Mutations in a minibinder against a FAS1-like dehydratase domain

An exposed strand edge needs its backbone hydrogen bonds satisfied, while the charged and nonpolar side chains around it need quite different partners. This site on a FAS1-like dehydratase domain-containing protein from the Nitrospinae/Tectomicrobia group asks a 77-residue minibinder to supply all of these at once. Every structure and outcome here comes from prediction, with no affinity measured.

Target sequence: MPLDPAVLKREFPEFELRVERGKIREYALVLGLQDPVHTDPEAARAAGYPDVVAPPTFVRQFWHENPDNDPMPHLGYDPKRRLHGEQEFEYLKPLVAGMVLRGRNAIVFHEEKAGKRGGKMTFVVIETRFADEKGELVQVARRTLIETAAPPKVEG

Starting binder: HIRIRVRFDKTPTELKVTVNINGFIHVEIFPLDPDDPLFVGRFVFEIEFNGGDWLVIIIVYVDGNDIDVDIELMRIN

The predicted pose of the binder on its target:
């Protein structure tokens, strides 16, 4: 199914992310992460950080808080044919408790390919950019989402 | 500046996870049960990255066609 051109042109609003010590702790505990840099500020400082550090994937929790910010629910993919192909994370600065980030989602790539027996396979890359209060990038995350081609009908 | 790319290749009976961290590549393969849409996998490996050794911990969550990943990097040197 081709993507709706209105979705491809849509500007998604900027959002705020507060990197909170308590949320870092909850995330680490739920995941069973044992490194004390996520929960103990003294351990984090001994490791060279000013406060507890979020694991690299911490920011994905905030992608779905407001569907107006996230392109993924608006793609119109058939849930039975939607695949997560790849996730990419760039860490330019550590995510440290106390930071306030500005995030923005964008569709940065799309491609449609013909399936072998008709139908279309669709690729979309959603990029999320987080900047600090000075406007400097802290983290970039990318999700590659695929809708596979529908199978051909065998009884025509 | 650390770049982590995780690629998922899933069939009904197998999940292949390819991790690329600044050019270091690790591949982990999990058997899946086609009758169970839920799976959690965990794997650990070490990398050397510009003056240090790092422990990489990856947890993969599968719910049907949806895949999530959590990643921890811990400097050990």
């Amino acid at each position: 199914m081709p993507l709706d051109p209105a979705v491809l042109k849509r500007e998604f609003p900027e959002f705020e992310l507060r990197v909170e010590r308590g949320k870092i702790r909850e995330y680490a505990l739920v995941l069973g992460l044992q490194d004390p840099v996520h929960t103990d500020p003294e351990a984090a400082r001994a490791a060279g950080y000013p406060d507890v550090v979020a694991p690299p994937t911490f920011v994905r929790q905030f992608w779905h808080e407001n569907p107006d910010n996230d392109p993924m629910p608006h793609l119109g993919y058939d849930p039975k044919r939607r695949l997560h192909g790849e996730q990419e994370f760039e860490y330019l600065k550590p995510l440290v408790a106390g930071m306030v980030l500005r995030g923005r989602n964008a569709i940065v790539f799309h491609e449609e390919k013909a399936g072998k027996r008709g139908g279309k396979m669709t690729f979309v890359v959603i990029e999320t950019r987080f900047a600090d209060e000075k406007g400097e990038l802290v983290q970039v995350a990318r999700r590659t989402l695929i809708e596979t081609a529908a199978p051909p009908k065998v009884e025509g | 500046h650390i770049r982590i790319r995780v690629r998922f290749d899933k069939t009904p009976t197998e999940l292949k996870v390819t991790v690329n961290i600044n050019g270091f590549i690790h591949v982990e393969i999990f058997p899946l049960d086609p009758d169970d849409p839920l799976f959690v996998g965990r794997f650990v490996f070490e990398i050397e990255f510009n003056g240090g050794d790092w422990l990489v911990i990856i947890i993969v969550y599968v719910d049907g066609n949806d895949i999530d990943v959590d990643i921890e990097l811990m400097r050990i040197n």

The binder's first strand pairs with the target's backbone from G85 to Y91, beside the target's acidic E86, E88 and E90. Its sixth strand runs past target R82 and R60 toward P56 and L33. Each mutant is made from, and compared with, the best design so far, and only mutations that come out ahead are kept.

1. V44S comes out far behind the starting design in the prediction. Binder V44, on the fourth strand, has no stable contact with the target, yet the serine mutant cannot be placed reliably. The contacts do not explain this, though losing a nonpolar, strand-favoring residue may weaken the fold.

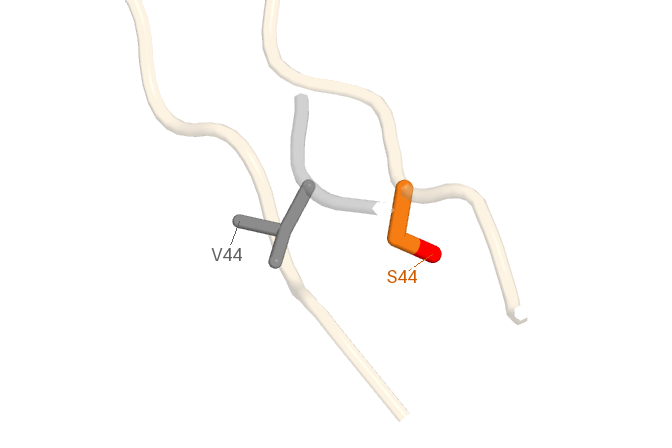
V44S is overlaid on the earlier pose, old side chain gray and new orange, with no target residue (blue in close-ups) near enough to draw. Each close-up shows one of several predicted models, with close polar atoms joined by dashes; the text goes by what most predictions agree on, which may be fewer bonds.

2. I47A/D53N is predicted to improve binding and is carried forward. Neither binder position holds a target contact before or after, but the backbone of binder I67 gains a hydrogen bond to target H84. The benefit is probably indirect and cannot be assigned to either mutation.

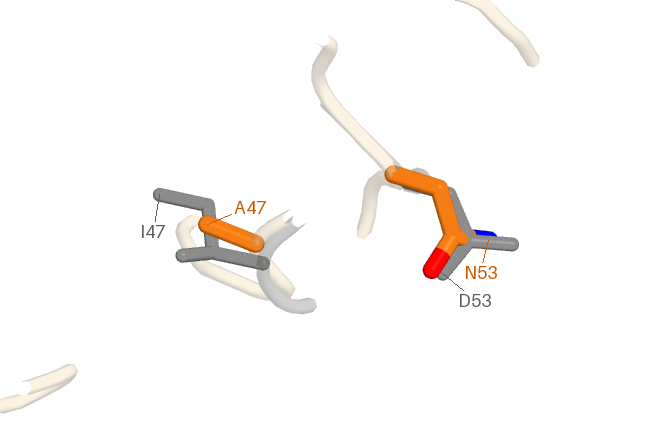
I47A/D53N is shown with no target residue in range.

3. With D68N, computed binding goes down sharply. Binder D68, on the sixth strand, lies against target R60 and forms a salt bridge with it, whereas the mutant has no dependable pose. Asparagine is similar in size but neutral, which suggests that the charge matters.

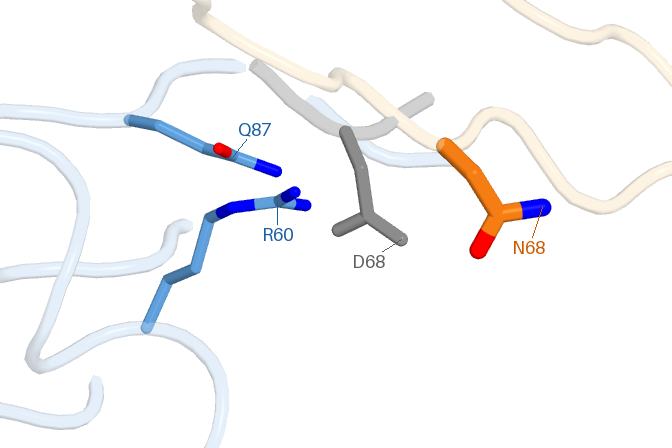
D68N is shown with target R60 and Q87.

4. F8S/M74K falls far behind in the prediction. Binder F8 pairs its backbone with target G85 and rests on Q87, while binder M74 touches target D35. With both nonpolar side chains made polar, the binder's placement becomes uncertain, and either change could be responsible.

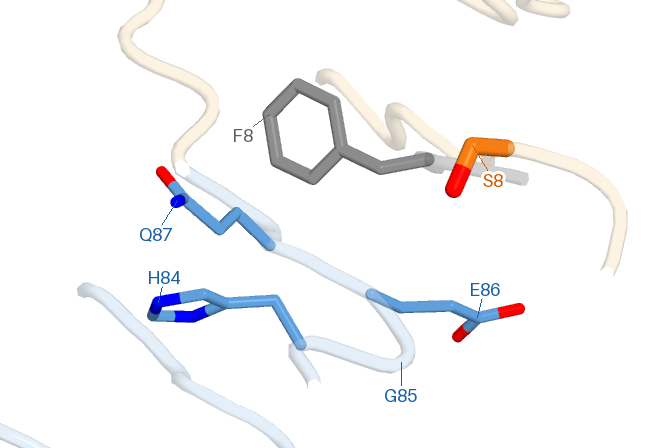
F8S appears beside target H84, G85, E86 and Q87.

5. E48R comes out ahead in the prediction and joins the best design so far. This fourth-strand position has no persistent target contact with either charge. Binder H1 now leans on target E90, but that change elsewhere offers no clear explanation.

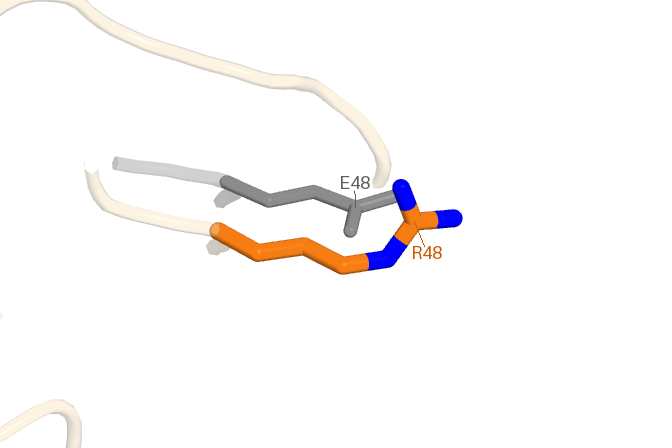
E48R is shown without target residues, none being close enough.

6. Y61H is predicted to impair binding severely. Binder Y61, on the fifth strand, only grazes target L31 and R60, and histidine keeps neither contact. The binder shifts, and its D68 no longer lies against target R60. The larger ring may help support the neighboring interface.

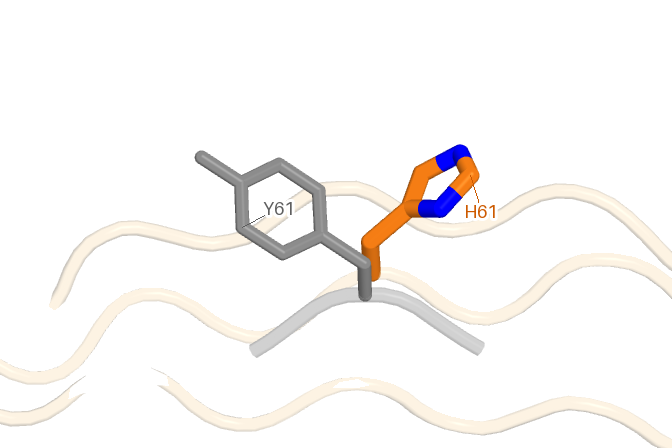
Y61H is shown with the old binder overlaid on the new pose and no target residue in range.

7. R5E sends computed binding down. Binder R5, on the first strand, forms salt bridges with target E86 and E88. Glutamate gives these up and puts a negative charge near E86, so lost attraction and added repulsion plausibly both contribute.

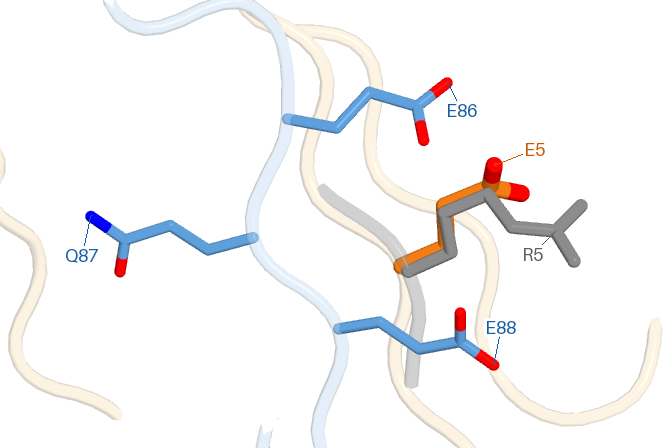
R5E is shown with target E86, Q87 and E88.

8. V6R comes out far behind in the prediction. Binder V6 makes a backbone hydrogen bond with target Q87 in the middle of the paired strand, and the mutant finds no convincing pose. A long, charged side chain may be hard to accommodate here.

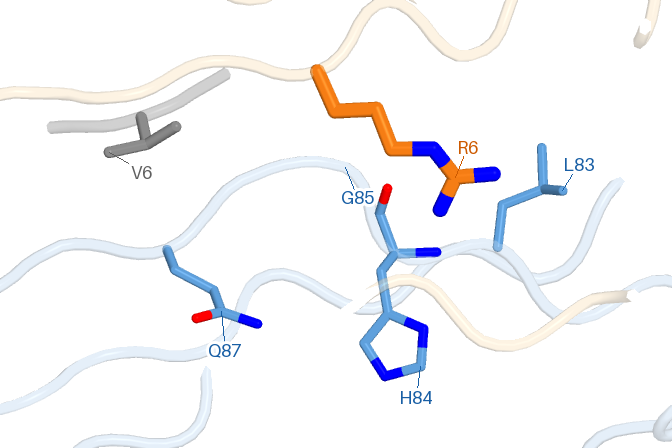
V6R is overlaid on the earlier pose, with target L83, H84, G85 and Q87.

9. M74L lowers computed binding greatly. Binder M74, on the sixth strand, rests against target D35, whereas leucine only brushes L33 and H38. Binder E72 gains contact with target P55, but binder I59, D68 and D70 lose packing against target L31, R60 and Y27, respectively. Methionine's flexible, unbranched chain may fit better.

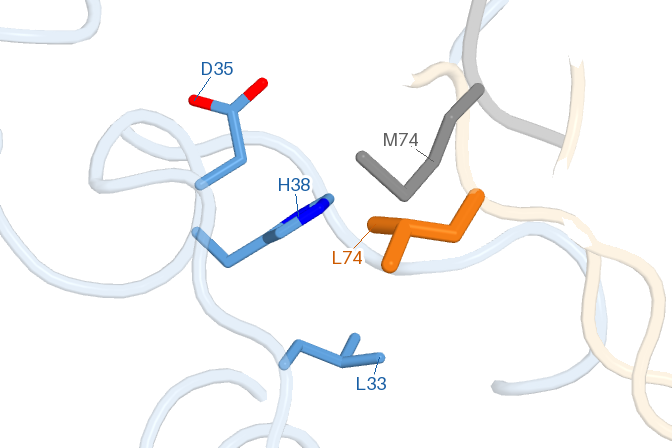
M74L appears with target L33, D35 and H38.

10. D66A is predicted to impair binding heavily. Binder D66, on the sixth strand, forms a salt bridge with target R82 and lies against H84, while alanine scarcely reaches R82. Binder D68 also loses packing against target R60, and binder E72 its hydrogen bond to target H38, as though the aspartate anchors the whole strand.

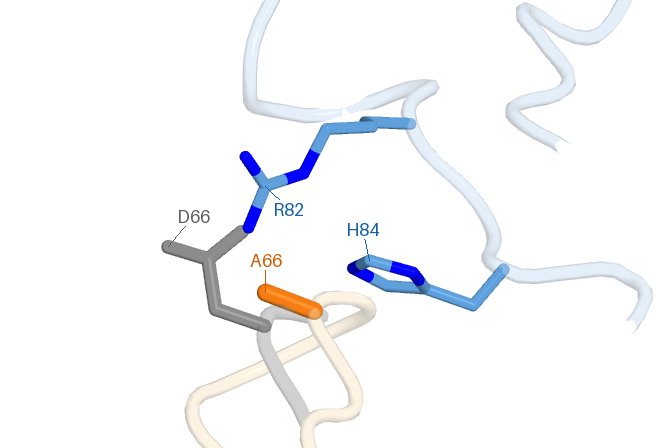
D66A is shown with target R82 and H84.

11. With V6L, computed binding drops steeply. Leucine keeps the backbone bond to target Q87 and adds packing against it. Target H84 gains contact with binder F8 but loses packing with binder D66. As with arginine, extra bulk here may disturb the surrounding fit.

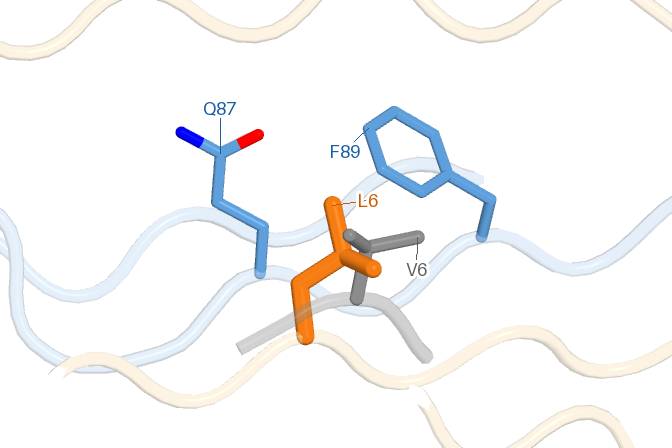
V6L appears beside target Q87 and F89.

12. L73G comes out behind in the prediction. Binder L73, on the sixth strand, covers target P56, which glycine cannot do, and binder H1 also lets go of target E90. A lost nonpolar contact and a looser backbone are both likely costs.

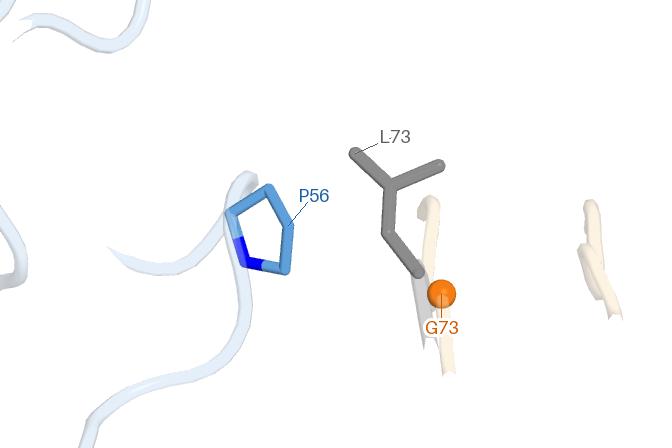
L73G is shown with target P56.

13. D70L is predicted to impair binding. Binder D70, midway along the sixth strand, hydrogen-bonds to target Y27, forms a salt bridge with R60 and sits against Y27 and L31. Leucine retains only the packing, so the polar interactions appear to add something that shape cannot supply.

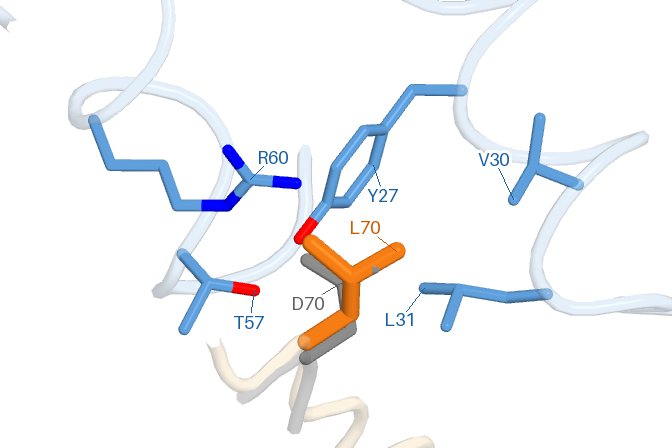
D70L is shown among target Y27, V30, L31, T57 and R60.

14. Computed binding goes down with R5G. The binder loses this arginine's salt bridges to target E86 and E88, and glycine merely skims Q87 and E88. Since both glycine and glutamate fall behind, the positive side chain itself seems useful.

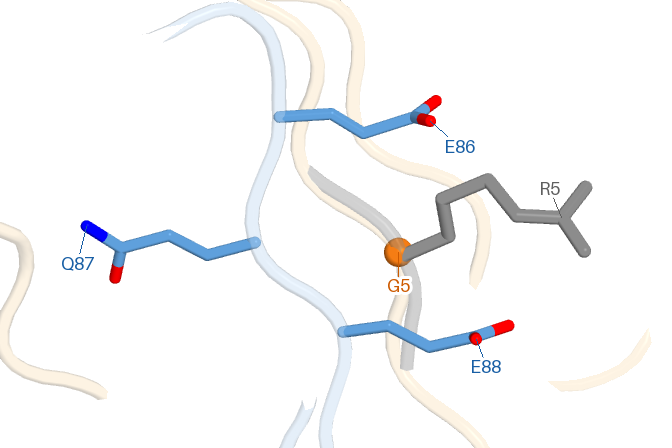
R5G appears with target E86, Q87 and E88.

15. R3W/F8L lands far behind in the prediction. Binder W3 still lies across target E88 and E90 and hydrogen-bonds to E88, but arginine's salt bridges to both are gone. Binder L8 keeps the backbone bond to target G85 while losing the ring's contact with Q87. Either loss could matter, and this mutant does not separate them.

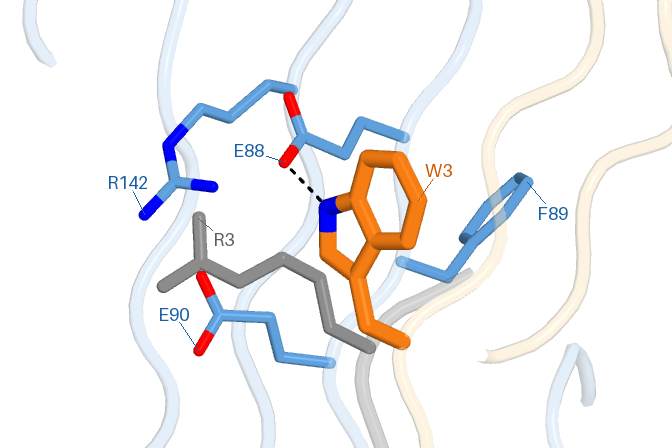
R3W is shown with target E88, F89, E90 and R142.

16. V6Y/F8W is predicted to impair binding greatly. Binder Y6 keeps its backbone bond and adds packing against target Q87 and F89, while binder I71 loses contact with F89. Binder W8 settles against target H84 and G85, giving up the G85 backbone bond and the Q87 contact. Crowding by one or both rings is a plausible cause.

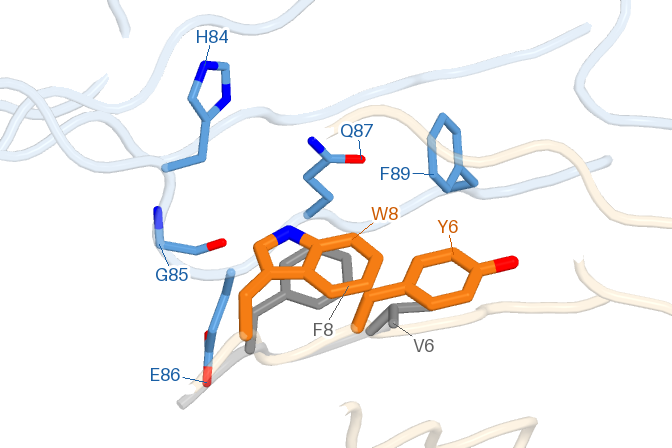
V6Y/F8W is shown with target H84, G85, E86, Q87 and F89.

17. With I57T, computed binding goes up, and the mutation is kept. Neither residue at this fifth-strand position has a lasting target contact. Elsewhere, binder R42 gains a hydrogen bond to the backbone of target G32, and binder E72 to the backbone of target Q34 and D35. Threonine may indirectly seat the binder better against that loop.

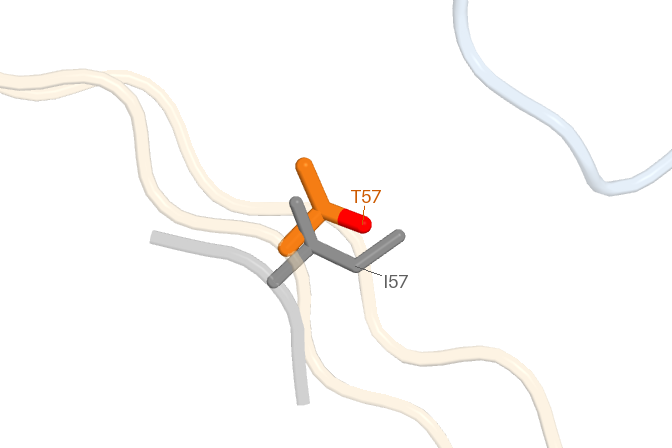
I57T is shown with no target residue near enough to draw.

18. I71K comes out far behind in the prediction. Binder I71, on the sixth strand, nestles among target P56, T57 and F89, with its backbone hydrogen-bonded to T57. The lysine mutant cannot be positioned with confidence, probably because this largely nonpolar patch has little to offer a charge.

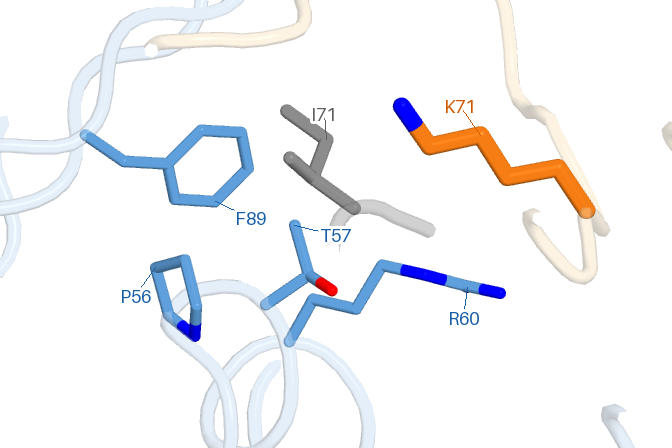
I71K is overlaid on the earlier pose, with target P56, T57, R60 and F89.

19. H1Y/E72L sends computed binding sharply down. At the binder's N terminus, tyrosine loses histidine's contact with target L92. Leucine cannot make the hydrogen bonds that binder E72 forms with target H38 and the Q34 and D35 backbone, and it meets target Y27 in a shifted pose. Those bonds are a plausible loss, but neither mutation is tested alone.

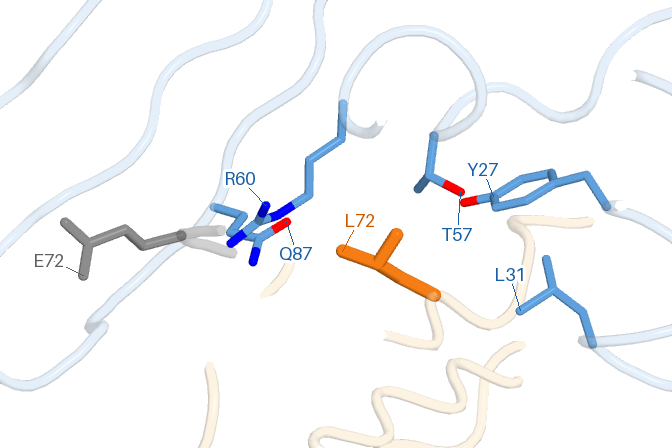
E72L is shown with the old binder overlaid on the new pose, beside target Y27, L31, T57, R60 and Q87.

The best design overall carries I47A/E48R/D53N/I57T and comes out far ahead of the start in the prediction, with a confidently modelled interface. None of its mutated residues makes a stable target contact, so their benefit is presumably indirect.

Final binder: HIRIRVRFDKTPTELKVTVNINGFIHVEIFPLDPDDPLFVGRFVFEARFNGGNWLVTIIVYVDGNDIDVDIELMRIN

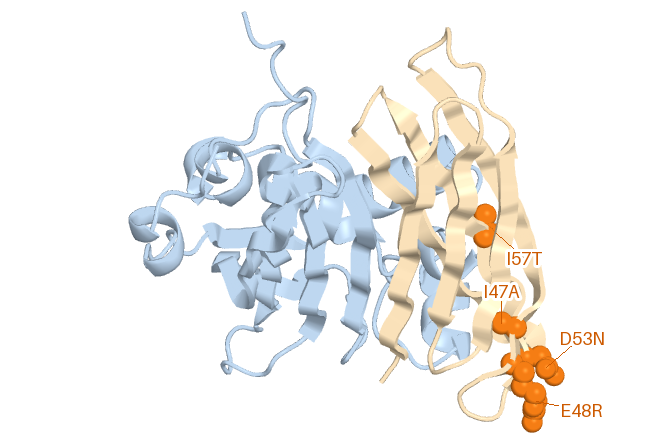
The final complex shows the target in pale blue and the binder in pale orange, with side chains that differ from the start as orange spheres.

Against this target, the predictions favor a first strand whose I2, I4, V6 and F8 pair with the backbone of target Y91, F89, Q87 and G85. Binder position 6 does best with compact valine, and position 5 with arginine facing the target's glutamates, although its salt bridges do not persist in the final model. Support for binder R3 and F8 comes only from their contacts and from combined mutations.

Along the sixth strand, they favor aspartates at binder 66, 68 and 70 for target R82 and R60, nonpolar I71 and L73 over target P56, and methionine at 74. Binder E72 probably serves the target loop around Q34, and the binder's V44 and Y61 are worth retaining despite little or no direct contact. The changes to avoid, by these predictions, are neutralizing the aspartates, enlarging position 6, putting a charge at 71 and stripping away the side chain at 73.